Designing a minibinder for a Pseudomonas response regulatory domain

This site poses a mixed chemical problem. Acidic and basic side chains lie among exposed aromatic and aliphatic ones, so a binder has to cover greasy surface while accommodating charges of both signs. The target is a response regulatory domain-containing protein from Pseudomonas, and the binder is a 91-residue minibinder that meets it with two helices.

Target sequence: MSNKSTRILIADEQHFNRLRIERWLNQLGYYRVAPVPDLEELLALVEYGSEPFDLLIINAAMGHAKLNLLDFCLDNRQLDRVMIYDGQRAQLPAIPASGQHKVQVSHALLPDLASIQRLMPLVDPLRPSVGTVISVR

Starting design: GSKEEEKEERMERLIKQFFVEYRLLGKAVARAERRMEELEEELEEAEEDEEEEEELEEEFEDIMEVLVEQVEDFIEKHKDAEKELKEILKE

Predicted structure:
């Protein structure tokens, strides 16, 4: 099933945030999820990974003076699609029209289940069955 | 660069790719282990609810199926990397 092969990264410095997003993805049937606590690990995974990642969900706070986060997300061929969440609304320029199919921005402090649910048909089009929520444990 | 430098660069990328894939597998194992411990507790709490037990068992199966796929992917990539390394060493 395509949901079992969909490769997802969650990049956020806070452990609780990563766990919460992962549990929402698990509710939607996505278990191939890798939490990433810092930018250095993210860069290594993307640079040296053997296959592209289907989705990166990343806190805008991960960007800083050494990395232009938007350019990284737009230009990196190892990332097929990116959701950036930017609850502080402080750090990102507008997404150029040419990149709006790849990168989208949520202005929430943390994405919610509904926003991830709306995203997954774009990430995993082979599973069109309405994004039905699987019961939470 | 020289042919020897190109050879060294190819070997270094193979090694780094192996470590990255190994780290991804390690994350998968750690998370599966943690979630399975949680599921065991939830199953104990749900013993009176057959429907909830079925849902929890289905989640366990999904977790294990994904983990098996990740292990199989890692093994295949290791075999591919070994073969490529042997070819480089013959050059």
């Amino acid at each position: 099933m395509s949901n079992k092969s969909t490769r997802i990264l969650i990049a956020d410095e806070q452990h609780f945030n990563r766990l919460r997003i992962e549990r929402w993805l698990n509710q939607l049937g996505y278990y191939r999820v890798a939490p990433v606590p810092d930018l250095e690990e993210l860069l290594a995974l993307v640079e040296y990974g053997s296959e592209p990642f289907d989705l990166l969900i990343i806190n805008a706070a991960m960007g800083h003076a050494k990395l232009n986060l938007l350019d990284f997300c737009l230009d990196n061929r190892q990332l097929d699609r990116v959701m950036i969440y930017d609850g502080q609304r402080a750090q990102l320029p507008a997404i150029p029209a040419s990149g709006q199919h790849k990168v989208q921005v949520s202005h929430a402090l943390l994405p919610d289940l509904a926003s991830i649910q709306r995203l997954m048909p774009l990430v995993d089009p082979l599973r069109p069955s309405v994004g039905t929520v699987i019961s939470v444990r | 660069g020289s042919k020897e430098e190109e050879k060294e660069e190819r070997m270094e990328r193979l090694i780094k790719q192996f470590f990255v894939e190994y780290r991804l597998l390690g994350k998968a194992v750690a998370r599966a282990e943690r979630r399975m411990e949680e599921l065991e507790e939830e199953l104990e709490e749900a013993e009176e609810d057959e429907e909830e037990e079925e849902e929890l068992e289905e989640e366990f199966e999904d977790i294990m199926e994904v983990l098996v796929e990740q292990v199989e992917d890692f093994i295949e990539k290791h075999k591919d990397a070994e073969k490529e390394l042997k070819e480089i060493l013959k050059e």

All structures and outcomes here are computed from a structural model, so treat them as likely but unmeasured. Each trial applies its swaps to the incumbent, the best design so far. Swaps always refer to binder positions.

Trial 1. When V20F and E69T are applied, contact with the target is predicted to weaken sharply. In helix 1, the binder's V20 rests against target L45 and Y48. Phenylalanine keeps Y48 but trades L45 for A44, which may mean the ring is too bulky to sit where valine does. Binder position 69, in helix 2, only grazes the target with either side chain.

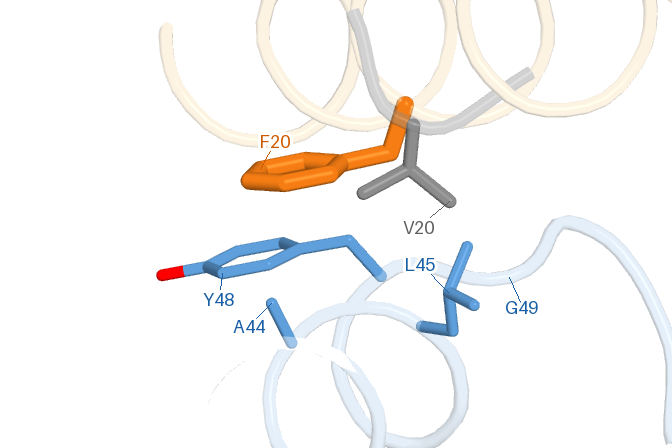
V20F beside target A44, L45 and Y48, with the old side chain gray, the new one orange and target residues blue. The close-ups each come from a single predicted structure, whose polar contacts are dashed; the text counts only contacts that most of the models share.

Trial 2. In silico, E21S with E65K should lower affinity. The binder's E21 hydrogen bonds to target loop residue S50, including its backbone, and serine seems too short to reach. In helix 2, K65 loses the contact that glutamate makes with target K4, plausibly through charge repulsion. Either loss could matter.

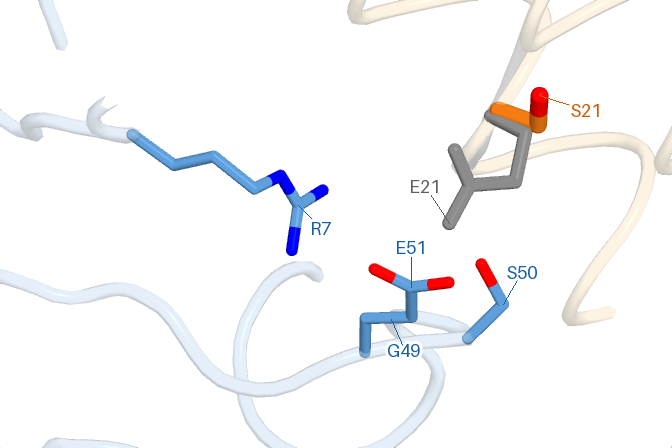
E21S near target R7, S50 and E51.

Trial 3. E21D with A28I appears to improve predicted binding. Aspartate keeps the hydrogen bonds to target S50 on a shorter side chain. Further along helix 1, isoleucine reaches target R32, where alanine has no lasting contact. A less floppy anchor and extra buried surface could both help. Both swaps carry forward into the new incumbent.

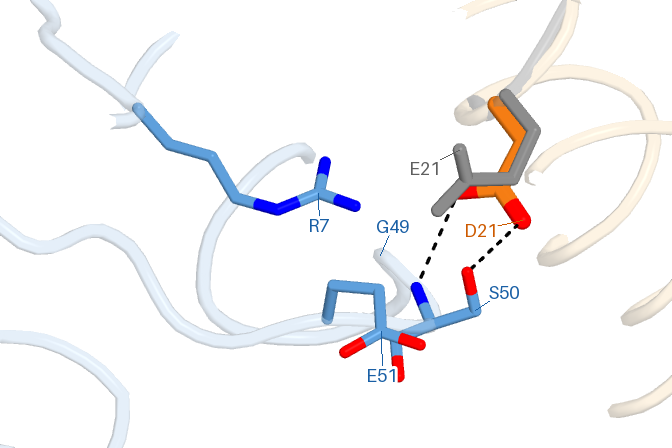
E21D near target R7, S50 and E51.

Trial 4. In the computational screen, R31K, E42D and E65S are predicted to weaken binding greatly. Lysine at binder position 31 keeps the salt bridge to target E22, and binder position 42 stays off the interface. Serine replaces a salt bridge to target K4 with a hydrogen bond, while the binder's D73 loses its pairing with target R7. These modest changes don't readily explain so large a drop.

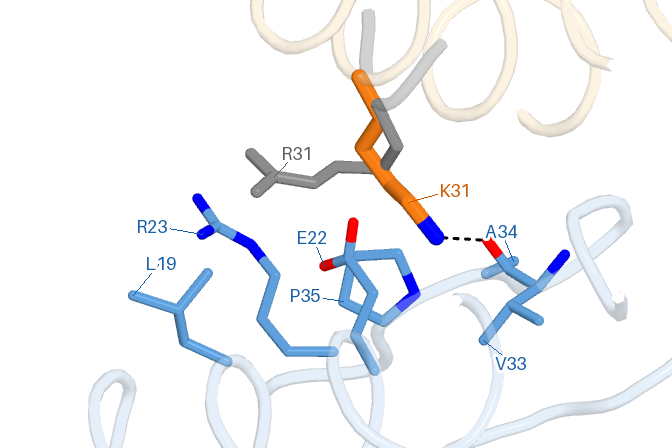
R31K beside target E22, R23 and P35.

Trial 5. I'd call L24Y, E59F and E65D neutral for predicted binding. Tyrosine keeps leucine's contacts with target L45 and F53 and adds R7 and A34. Phenylalanine gives up a hydrogen bond to target Y31 and lies against target I134 and S135 instead, while aspartate preserves the bridge to target K4. Gains and losses may cancel, and the incumbent stays.

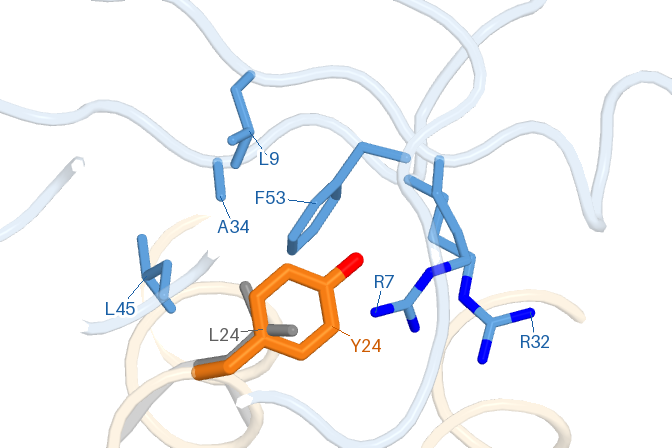
L24Y among target R7, A34, L45 and F53.

Trial 6. When R31Y and R35K are applied, modelled binding should persist about unchanged. The new tyrosine loses arginine's salt bridge to target E22 but hydrogen bonds to target N26 and the backbone of target Y31. The new lysine also bonds to N26. Hydrogen bonds can apparently stand in for the ion pair here, though neither swap is kept.

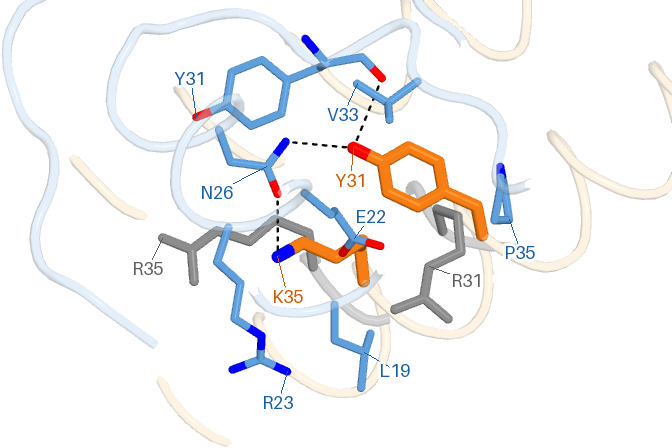
R31Y and R35K beside target E22, N26 and Y31.

Trial 7. In silico, R23L, I63V and L89A should raise affinity. The binder's R23 only brushes target E41 in the incumbent, whereas leucine settles against it. Valine keeps isoleucine's contact with target Y31, and binder position 89 has no stable contact either way. Leucine covering the carbon stem of E41 is a plausible explanation, but no trial isolates it. All three swaps join the incumbent.

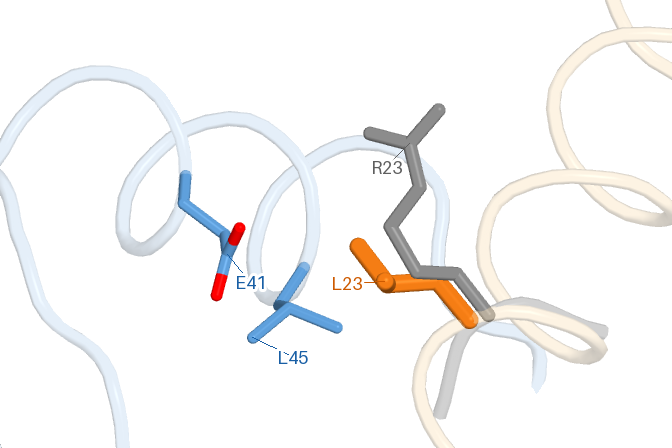
R23L beside target E41 and L45.

Trial 8. The screen predicts that R35G with E38D weakens binding. Both helix 1 positions let go: R35 lies against target N26 and E38 pairs with target R23, but neither replacement holds a contact. The binder's R31 also loses its bridge to target E22, although its R34 picks that partner up. Glycine may loosen the helix as well.

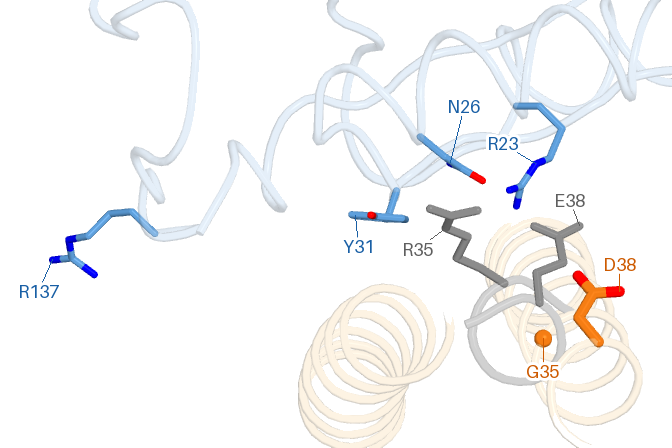
R35G and E38D near target R23, N26 and Y31.

Trial 9. I'd call L24I with K27H a heavy loser for predicted binding. Isoleucine keeps target F53 and adds L45. The binder's K27 forms a salt bridge with target E41 and a hydrogen bond to the backbone of target P35, whereas histidine merely touches P35. Being shorter and mostly uncharged, it probably cannot do lysine's double job.

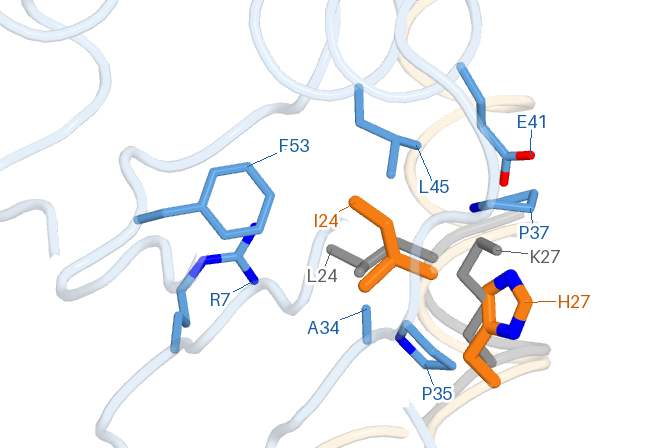
K27H and L24I among target P35, E41, L45 and F53.

Trial 10. With L24I and Q70E applied, binding is expected to stay about the same. Isoleucine again meets target L45 and F53. In helix 2, glutamate turns a hydrogen bond to target R32 into a salt bridge, while the binder's D73 loses its own bridge to that arginine. Since L24I is tolerated here, K27H is the likelier culprit in trial 9.

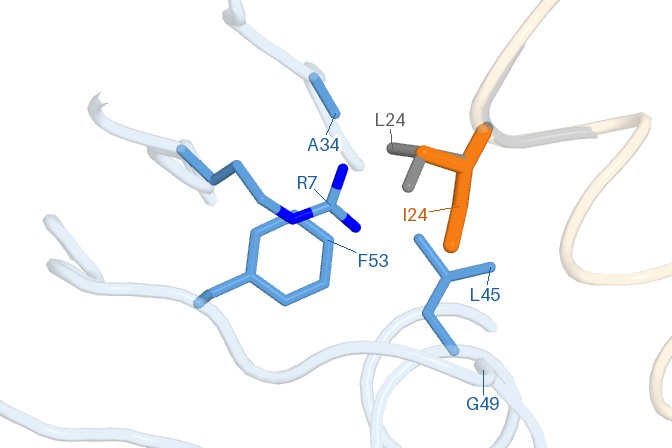
L24I beside target A34, L45 and F53.

Trial 11. In silico, L24K with D62V should lower affinity severely. Lysine loses leucine's contact with target F53, and valine loses aspartate's salt bridge to target K4. The binder shifts on the target, and its K27 gives up the backbone hydrogen bond to target P35. A charge facing a hydrophobic patch is probably costly, though the lost ion pair may contribute.

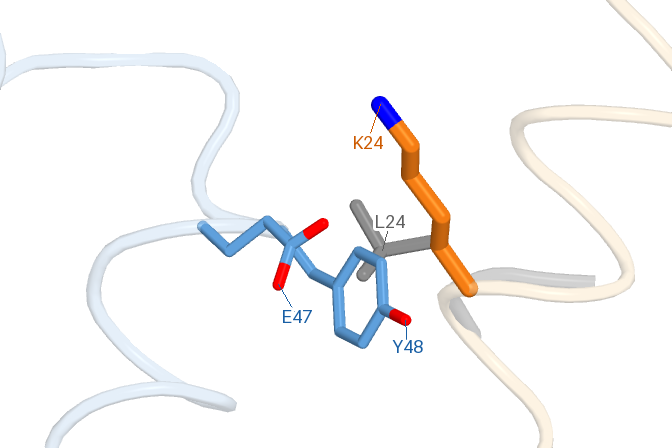
L24K with target E47 and Y48, the old binder laid onto the new pose.

Trial 12. R31K with E65I appears to impair modelled binding badly. Lysine keeps the bridge to target E22 and exchanges a hydrogen bond to target N26 for one to the backbone of target Y31. Isoleucine abandons the bridge to target K4. Both trials containing R31K fare very poorly, but both also remove the acid at binder position 65, so the blame can't be cleanly assigned.

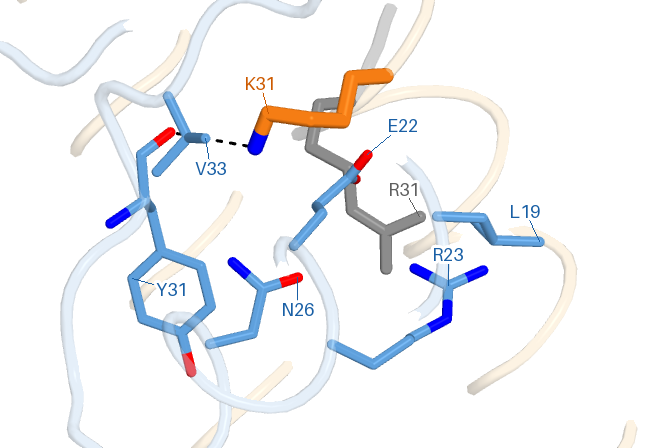
R31K beside target E22, N26, Y31 and V33.

Trial 13. In the screen, G1P, Q70E and D73K are predicted to leave binding about unchanged. The binder's first residue stays off the interface, and E70 again pairs with target R32. Reversing the charge at binder position 73 breaks a bridge to R32 and puts lysine near the like charges of target R7 and R32. A new bridge to target E51 may compensate.

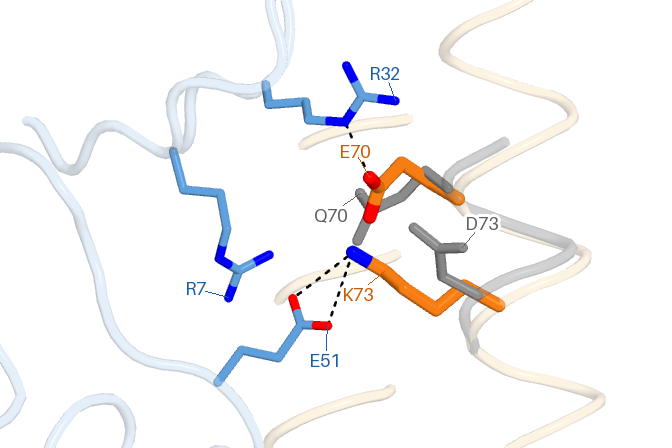
D73K and Q70E among target R7, R32 and E51.

Trial 14. I'd call K16I, I28T and V66D a big loser for predicted binding. The binder's I16 still touches target Y48, and its T28 still touches target R32. In helix 2, V66 nestles among target K4, Y31 and R32, and aspartate gains a bridge to R32 but loses Y31. I suspect that stripping water from polar groups at binder positions 28 and 66 costs more than the bridge repays.

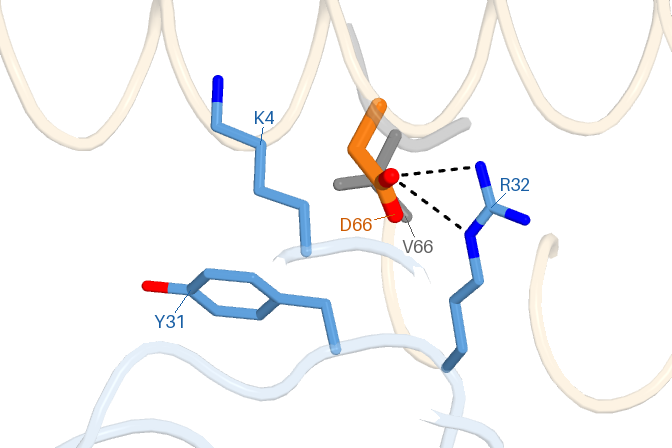
V66D among target K4, Y31 and R32.

Trial 15. When D21M, E59P and D73W are applied, predicted binding should weaken drastically. The model cannot place this binder reliably, so there are no new contacts to read. The swaps remove the acids that hydrogen bond to target S50 and Y31 and pair with target R32. Proline may also disrupt helix 2.

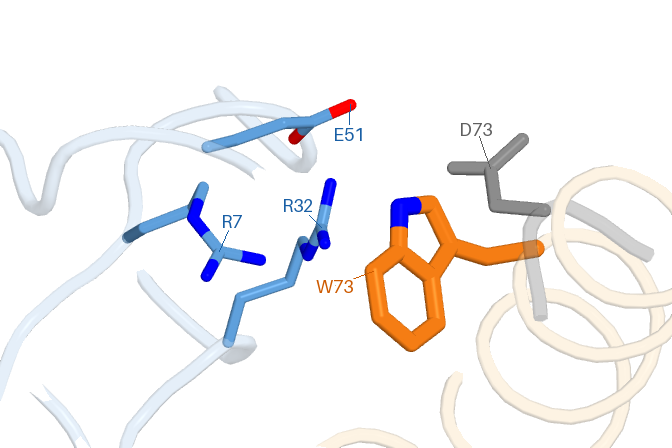
D73W with target R7, R32 and E51.

Trial 16. In silico, D62E, V66Y and D73L should lower affinity greatly. The original helix 2 residues between them engage target K4, Y31 and R32, but the variant has no trustworthy docked arrangement. Tyrosine may overfill the space that valine occupies, although that is a guess with three swaps at once.

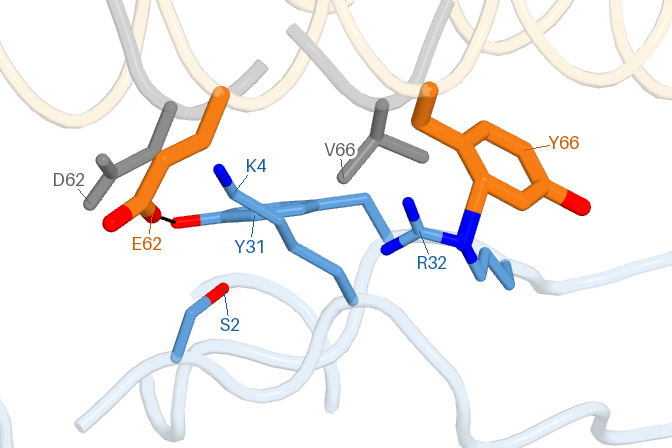
V66Y and D62E with target K4, Y31 and R32.

Trial 17. L14V, Q17R and E69D appear to have no real effect on predicted binding. Binder position 14 has no regular partner before or after. Arginine hydrogen bonds to target S50, which glutamine only leans on, while the shorter aspartate loses the bridge to target R32. One polar contact may offset the other.

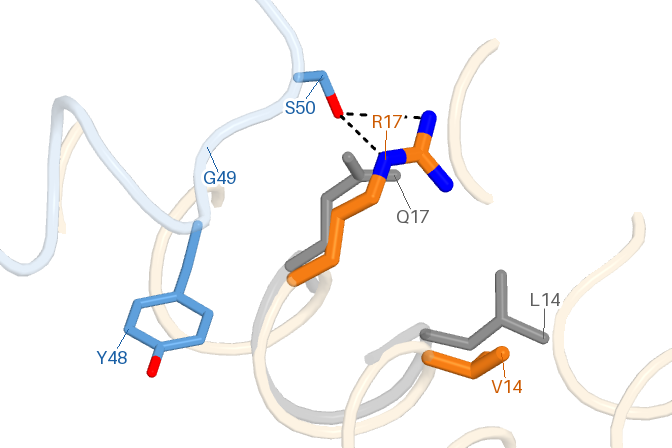
Q17R and L14V with target Y48, G49 and S50.

Trial 18. The screen predicts that E38L with E65Q leaves binding much as it is. Leucine drops the bridge to target R23, and glutamine touches target K4 without pairing charges. Meanwhile the binder's I28 gains contact with target V33 and A34. Neither salt bridge looks essential, which shifts suspicion toward R35G in trial 8 and R31K in trials 4 and 12.

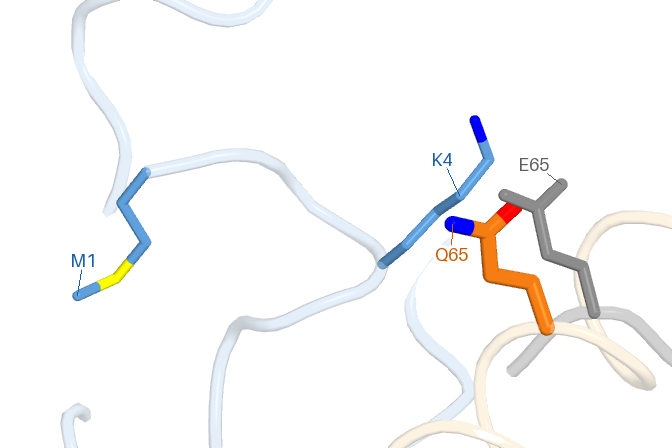
E65Q near target M1 and K4.

Trial 19. I'd call I28V with Q70D a major loser for predicted binding. Valine still touches target R32. Aspartate replaces glutamine's hydrogen bond to R32 with a salt bridge as the binder's D73 loses its own. A similar exchange is harmless in trial 10, so the contacts don't explain this drop, though shortening two side chains around one arginine may loosen the fit.

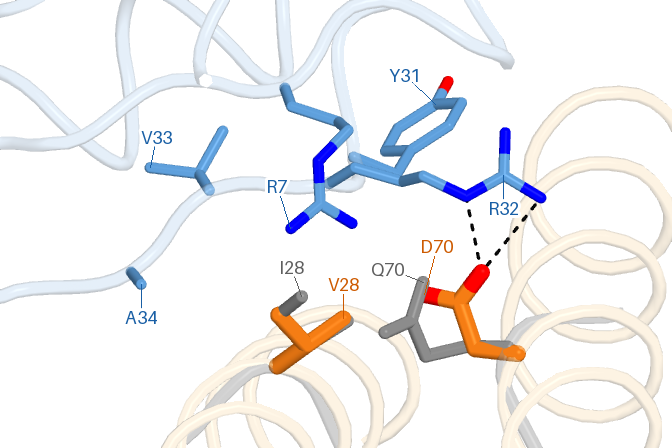
I28V and Q70D near target R32, V33 and A34.

The best design overall is the incumbent from trial 7, which carries E21D, R23L, A28I, I63V and L89A. It ranks above the start, and its interface is predicted with confidence.

Final design: GSKEEEKEERMERLIKQFFVDYLLLGKIVARAERRMEELEEELEEAEEDEEEEEELEEEFEDVMEVLVEQVEDFIEKHKDAEKELKEIAKE

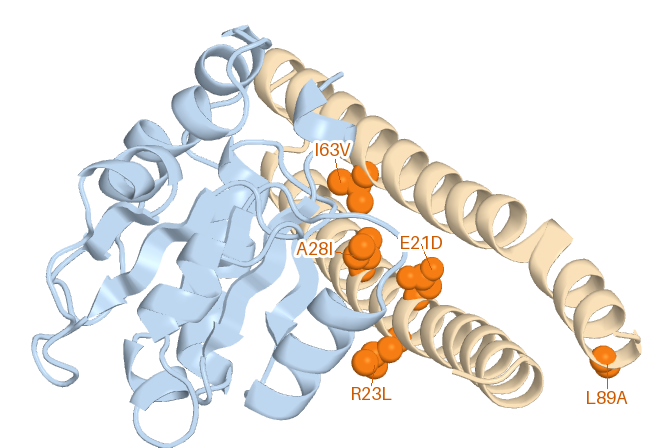
The final complex, with the target pale blue, the binder pale orange and side chains that differ from the start as orange spheres.

On the binder's helix 1, the predictions favor a nonpolar stripe: valine at 20 against target L45 and Y48, leucine at 23 against target E41, leucine at 24 against target F53, and isoleucine at 28 against target R32. Position 24 also tolerates isoleucine or tyrosine. Polar anchors accompany the stripe, with an acid at 21 for target S50 and lysine at 27 for target P35 and E41. Arginine or tyrosine suits binder position 31, facing target E22 and N26.

On helix 2, they favor compact hydrophobic residues at 63 and 66 against target Y31, aspartate at 62 for target K4, and polar partners around target R32. Individual salt bridges from binder positions 38, 65, 69 and 73 look negotiable, and adding a bridge is no guarantee of a gain.

The predictions disfavor designs with a bulky ring at binder position 20 or 66, a charge at 24 or 66, no acid at 21, histidine at 27, valine or threonine at 28, lysine at 31, or glycine or proline within a helix. Every swap comes with at least one other, so read these as inferences from combinations.